Binder design against an Alteromonas KfrA domain protein

The target is a KfrA N-terminal DNA-binding domain-containing protein from Alteromonas.

Target sequence: MQENNLQQLMIVCQQMAESGTPPSVGLLRARAPFKVSVTQAIEAIKRFNAANGTASKQVTEKPKETIASLTKRVQALEKTVEKLLETIQQLSEK

Starting minibinder: SNASDNSPEGIRALRLRERMLGLRAARATLSALQEKLASTEKEELKSMIRERISDTREAIRLIRKGGDVELLVQFLFEIVDPVKAAANN

A model of the two together, with the target as the first chain:
Amino acid sequence: MQENNLQQLMIVCQQMAESGTPPSVGLLRARAPFKVSVTQAIEAIKRFNAANGTASKQVTEKPKETIASLTKRVQALEKTVEKLLETIQQLSEK
Amino acid sequence: SNASDNSPEGIRALRLRERMLGLRAARATLSALQEKLASTEKEELKSMIRERISDTREAIRLIRKGGDVELLVQFLFEIVDPVKAAANN
């Protein structure tokens, strides 16, 4: 994938964050001035979030995942996935 | 067990659980989209559903490769949202 497209996507992410809208895959793809794959959108948002987190931490250090932090993320993800599955099942059972 | 805070086995197990959760969500989304495609008559709507199926398959590939499950699950909510809007009508 072209590096210039990724940099442009990060600029769109910045503009969205400045307007109070958290970057998301769907919104980024809707606002970008070119066709964006899911892969490109994910990479752009990941880089944007890392840069934002780096601004609040030392630039040269990558965030480390610990069992404690992963456990909290998995627990939150379990609740989110459960809600999604319930929504899908309700729509499928028409 | 009382494994250390950063044991490699513990981290791998949690990442696997995270990936399994993402795959479950993505496969359920894919099945719902495929069912909707089969029941949709309008070609414009079919084209939109096919794009979302393709997107969901890409999300599955990304999750299998260790992609950001939280972000991809959030994307799956965005994919499902048009289906919820249609159901409200």

All structures and binding outcomes here come from a model, and none is measured.

Problem: What does R17Y/E58Q/F75L do to the starting design?

Solution: Predicted binding is essentially unchanged, so the starting design remains the current lead. Tyr17, in the binder's first helix, adds a hydrogen bond to the target's Glu78, while Gln58, in the second, loses one to the backbone of target Thr39. In the third helix, Leu75 covers the target's Val25 and Val38 as phenylalanine did.

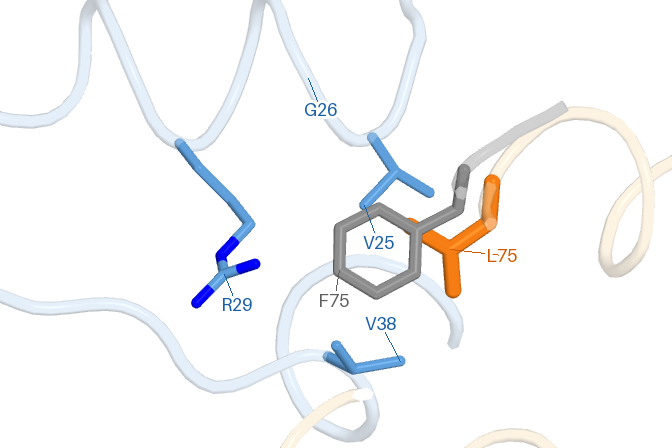
F75L near target Val25 and Val38, with the old side chain gray, the new one orange and target residues blue. In every panel, a dashed line is a polar contact in that particular model; the discussion ignores those that don't recur across predictions.

Problem: How does A25K/F77Y fare?

Solution: The modelled interaction gets much weaker. Originally Ala25 rests on the target's Val81, and Phe77 on its Thr80, Lys83 and Leu84. A charge and a hydroxyl may suit this largely nonpolar surface poorly, but the model cannot place the mutant reliably, so the cause is uncertain.

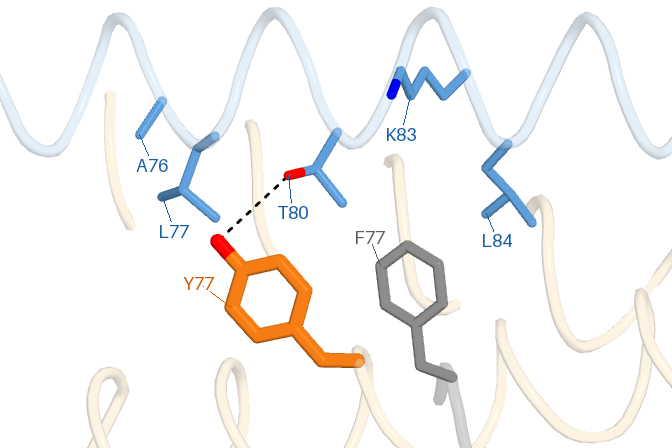
F77Y with target Thr80, Lys83 and Leu84.

Problem: What follows from R15Y/A25D/L71F?

Solution: Predicted binding is reduced. Tyr15 replaces a salt bridge to the target's Glu65 with a hydrogen bond, and Asp25 puts a charge against target Val81 and Leu84. Phe71 keeps the target's Ile45 but exchanges Ile42 for Val25. Any of these could contribute.

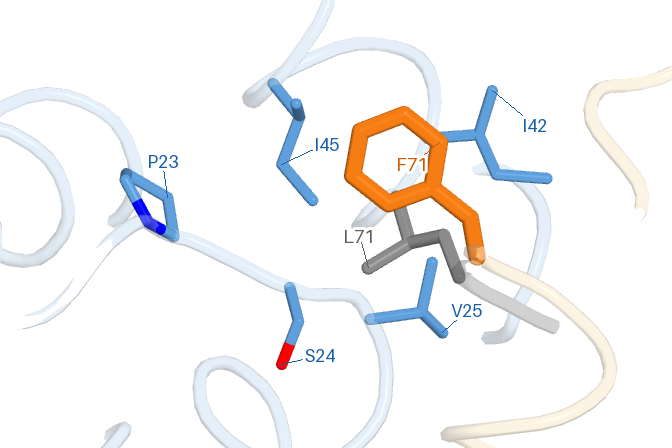
L71F with target Val25, Ile42 and Ile45.

Problem: Does L21A/E58R/V83A make a difference?

Solution: The modelled interaction stays about the same. Ala21 only grazes the target's Leu77 and Glu78, where leucine sat snugly, and Arg58 gives up the hydrogen bonds to target Thr39. Binder position 83 has no lasting contact either way. The contacts do not explain why these losses cost so little.

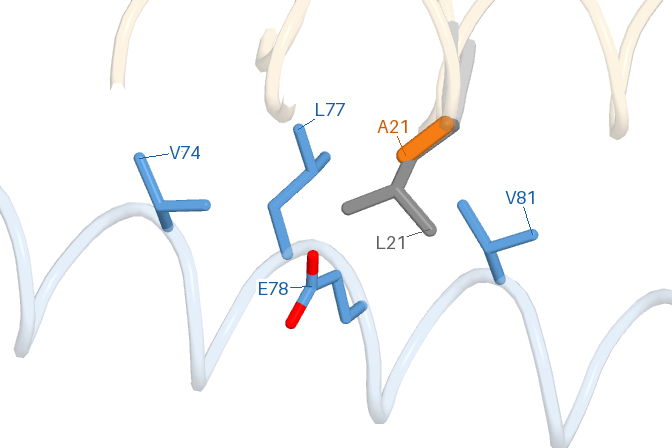
L21A with target Leu77, Glu78 and Val81.

Problem: What happens with L21K/A25F/L76T?

Solution: The modelled interaction gets weaker. Phe25 spreads over the target's Val81, Leu84, Leu85 and Ile88, but Lys21 leaves target Leu77 and Thr76 lets go of target Leu84. Making two leucines polar may cost more than the ring adds, or the ring may itself be too bulky.

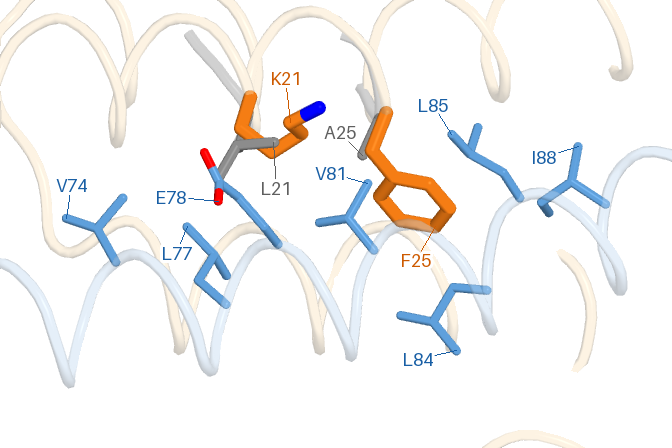
L21K and A25F with target Leu77, Val81, Leu84 and Leu85.

Problem: What is the effect of D55E/E70K?

Solution: Predicted binding is about unchanged. Glu55 preserves aspartate's salt bridge to the target's Arg29, so either acid seems to serve. Lys70 loses the bridge to target Arg73, which suggests that this pairing is dispensable.

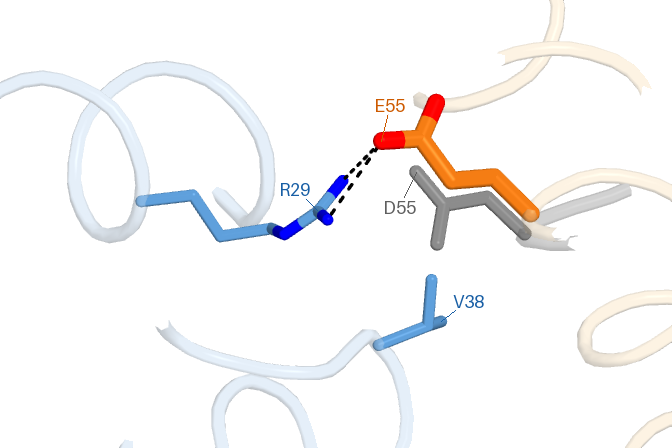
D55E with target Arg29 and Val38.

Problem: How does the binder respond to A25V/L71V?

Solution: Predicted binding is reduced. Val25 reaches beyond the target's Val81 to Leu84 and Leu85, while Val71 no longer holds target Ile42 and Ile45. Valine is probably too short for that hydrophobic patch, though crowding at binder position 25 could also matter.

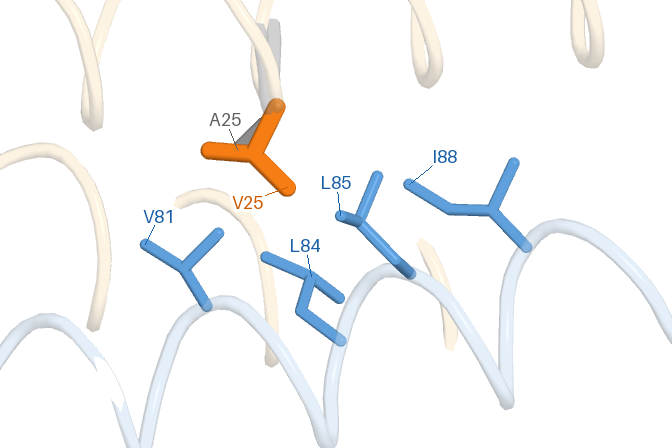
A25V with target Val81, Leu84 and Leu85.

Problem: What comes of L14M/R15M/V73S?

Solution: The modelled interaction weakens. Met14 shifts from the target's Ile67 toward Thr71 and Val74, and Met15 cannot form the salt bridge to target Glu65. Ser73 loses most of valine's hold on target Leu77 and Val81. Both losses are plausible causes.

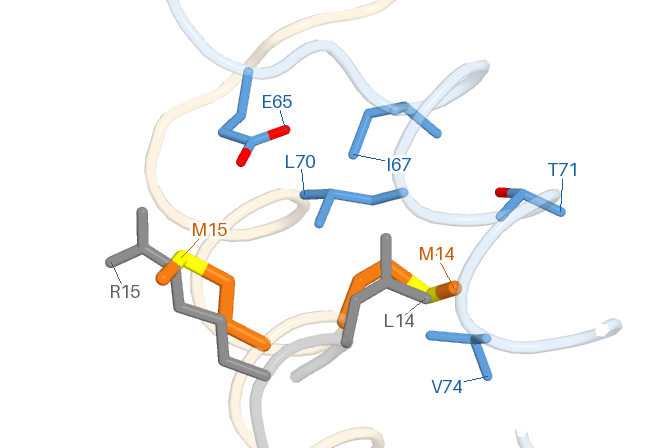
L14M and R15M with target Glu65, Ile67, Leu70 and Val74.

Problem: How does a round with A25W/A28W/V83W turn out?

Solution: Predicted binding is reduced. Trp25 moves off the target's Val81 onto Leu84 and Leu85, Trp28 leans on target Leu85 and Ile88, which alanine only brushed, and Trp83 finds no stable partner. The binder's Val69 and Leu76 lose their contacts, as though the large rings wedge the helices apart.

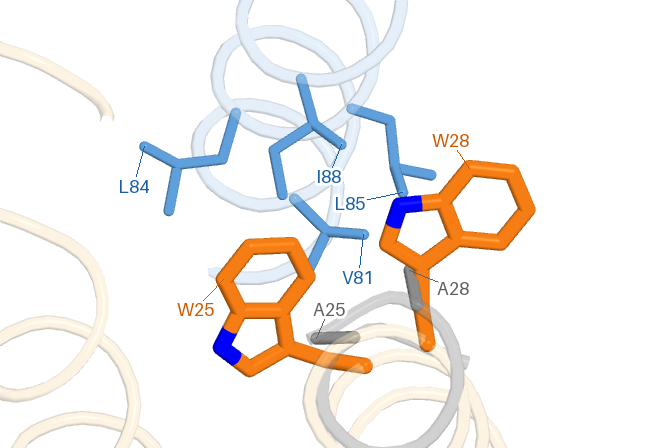
A25W and A28W with target Val81, Leu84, Leu85 and Ile88.

Problem: What does A25R/L62M/L72A do?

Solution: The modelled interaction gets far weaker. Arg25 only skims the target's Val81 and its neighbours. Met62 leaves target Val38 and Thr39 for Ile42, from which Ala72 largely withdraws. The binder's Val69 and Leu76 again disengage, so a poorly fitting arginine is a likely contributor.

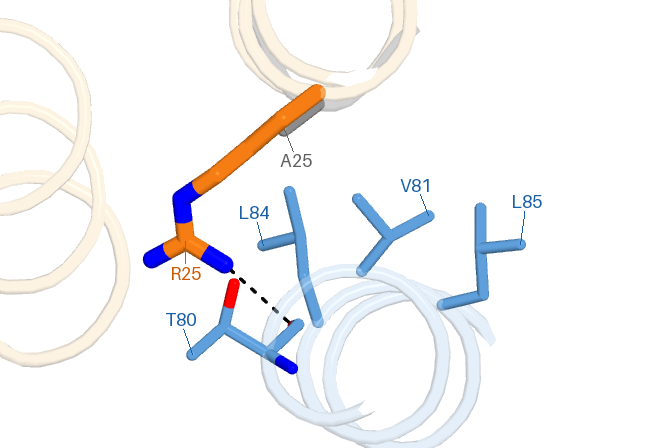
A25R with target Thr80, Val81 and Leu84.

Problem: What is the result of E18K/F75W?

Solution: Predicted binding is improved, and this becomes the current lead. Trp75 lays a larger ring on the target's Val25 and Val38, which may bury them better. Lys18 still touches target Leu77 but turns a salt bridge with Arg73 into a close approach of like charges. That makes tryptophan the likelier source of the gain, though neither mutation is isolated.

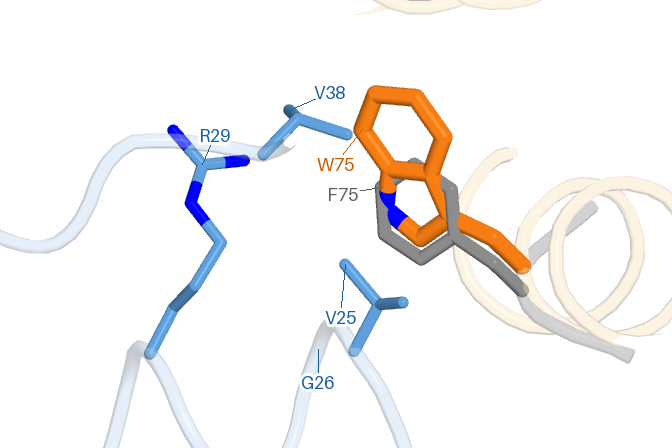
F75W with target Val25 and Val38.

Problem: How does E35Q/W75Y compare with the current lead?

Solution: The modelled interaction gets weaker, and the lead keeps Glu35 and Trp75. Gln35, in the binder's first helix, gains a hydrogen bond to the target's Ser92. Tyr75 retains target Val25 and Val38, touches Gly26 and hydrogen-bonds to Arg29. These contacts do not account for the decline.

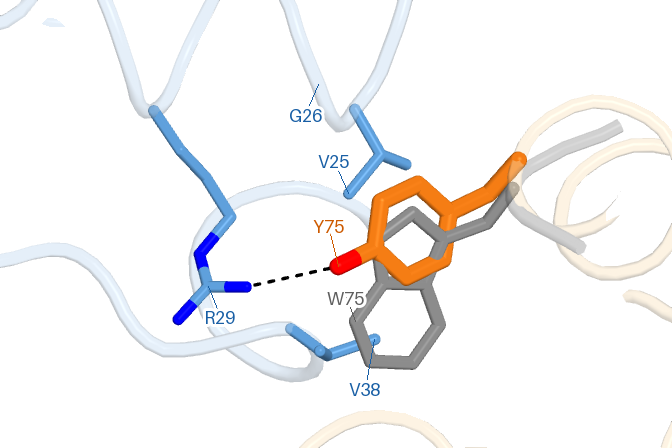
W75Y with target Val25, Gly26, Arg29 and Val38.

Problem: What does L72S/W75Y/P82E bring?

Solution: Predicted binding is improved, and all three mutations are carried forward. Tyr75 again bonds to the target's Arg29, while Ser72 nearly releases target Ile42. Glu82, like the proline before it, makes no lasting contact, but it may steady the binder's third helix. Since W75Y also appears in the previous round, its companions seem to decide the outcome.

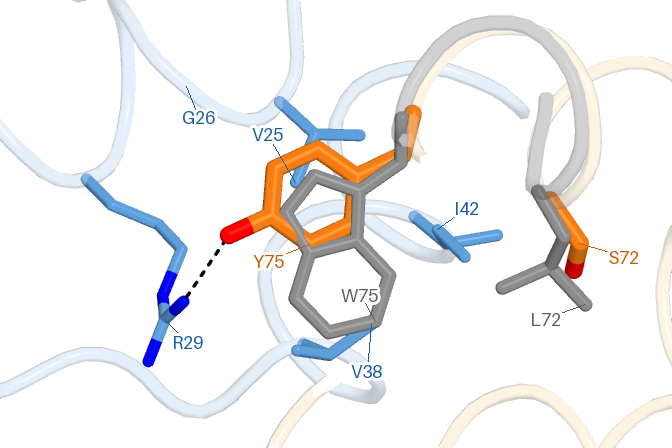
W75Y and L72S with target Val25, Arg29, Val38 and Ile42.

Problem: What happens with A32L/L62Y?

Solution: The modelled interaction gets stronger, making this the current lead. Leu32, in the binder's first helix, extends alanine's contact with the target's Ile88 to Leu91. Tyr62, in the second, keeps target Thr39, adds Ile42 and hydrogen-bonds to Glu43. Both appear to fill available space with suitable chemistry, and either could drive the gain.

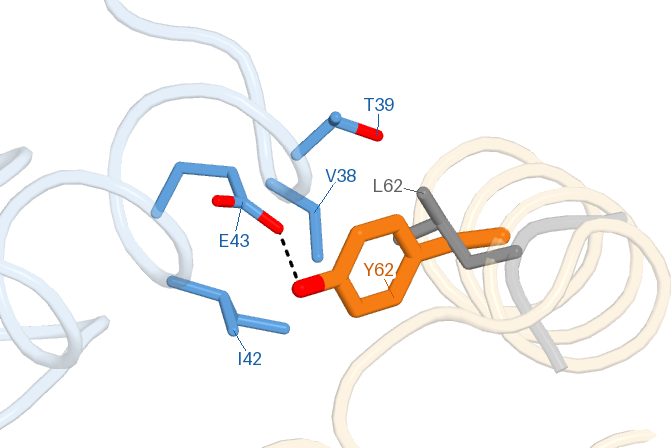
L62Y with target Thr39, Ile42 and Glu43.

Problem: How does D55Q/F77M/E78K fare?

Solution: Predicted binding is sharply reduced. Gln55 loses the salt bridge to the target's Arg29, and Met77 loses target Lys83. The binder's Glu78 hydrogen-bonds to the backbone of target Val25 and Gly26, and lysine cannot take its place. Backbone amides at the start of a helix generally favor an acid and disfavor a positive charge.

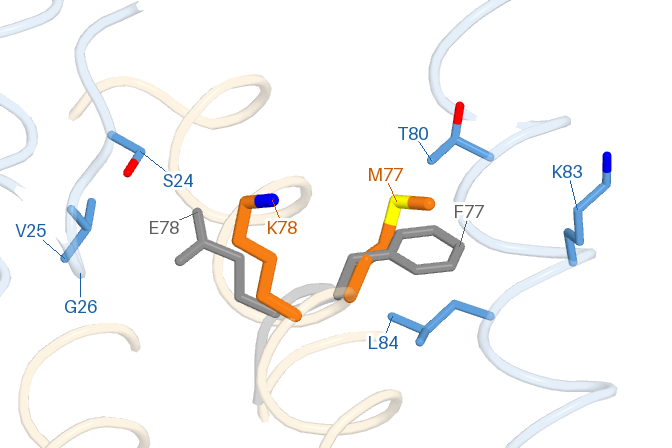
F77M and E78K with target Val25, Gly26, Lys83 and Leu84.

Problem: What is the effect of K18E/F77M?

Solution: Predicted binding is roughly unchanged, and the current lead stays. Glu18 removes the like-charge pairing with the target's Arg73 but loses target Val74. Met77 keeps target Thr80 and Leu84 without Lys83. Methionine seems tolerated, which points to D55Q or E78K for the previous round's drop.

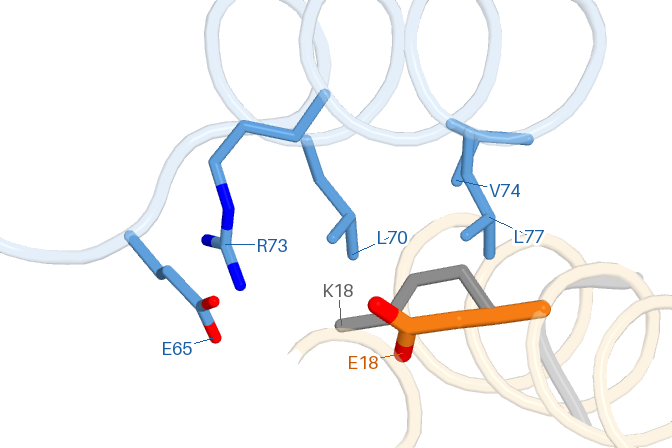
K18E with target Arg73, Val74 and Leu77.

Problem: What follows from K18R/E78R?

Solution: The modelled interaction becomes much weaker. Arg18 stays near the target's Arg73, gives up Val74 and gains a salt bridge to Glu65. Arg78 loses the backbone hydrogen bonds to target Val25 and Gly26. With Asp55 intact this time, replacing the binder's Glu78 with a basic residue is the likeliest shared cause of this drop and the one with E78K.

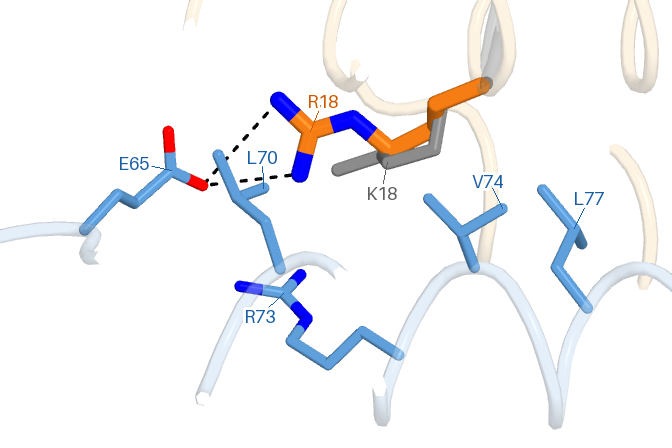
K18R with target Glu65, Arg73 and Leu77.

The best design overall carries E18K/A32L/L62Y/L72S/F75Y/P82E. Its predicted binding is greatly improved over the start, and its modelled interface is confident.

Final sequence: SNASDNSPEGIRALRLRKRMLGLRAARATLSLLQEKLASTEKEELKSMIRERISDTREAIRYIRKGGDVELSVQYLFEIVDEVKAAANN

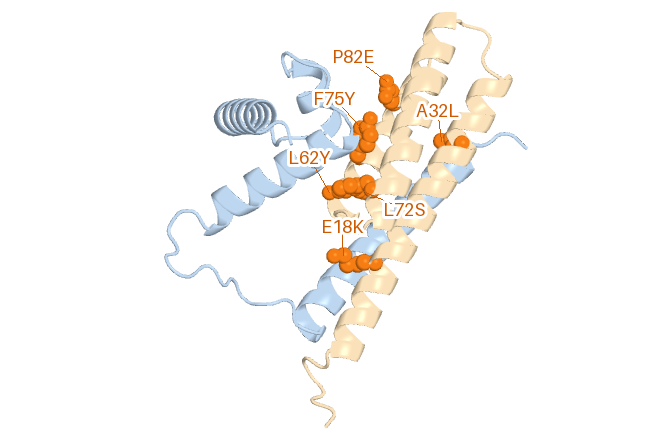
The final complex, with the target pale blue, the binder pale orange and side chains that differ from the start as orange spheres.

Along the target's long helix, from Ile67 to Leu91, the predictions favor a continuous hydrophobic face, supplied by the binder's Leu14, Leu21, Ala25, Leu32, Val73, Phe77 and Val80. Position 25 seems best left small: every larger replacement, always made alongside other mutations, comes with weaker predicted binding, especially lysine and arginine. Designs that put serine at 73 or threonine at 76 also fare worse.

On the target's shorter helices, the predictions favor an aromatic residue at binder position 75 over Val25 and Val38, leucine at 71 against Ile42 and Ile45, and tyrosine at 62 reaching Glu43. They also favor an acid at binder position 55 for target Arg29 and arginine at 15 for target Glu65, whereas salt bridges to target Arg73 look optional. Above all, they favor keeping the binder's Glu78 against the backbone of target Val25 and Gly26, and avoiding a positive charge there.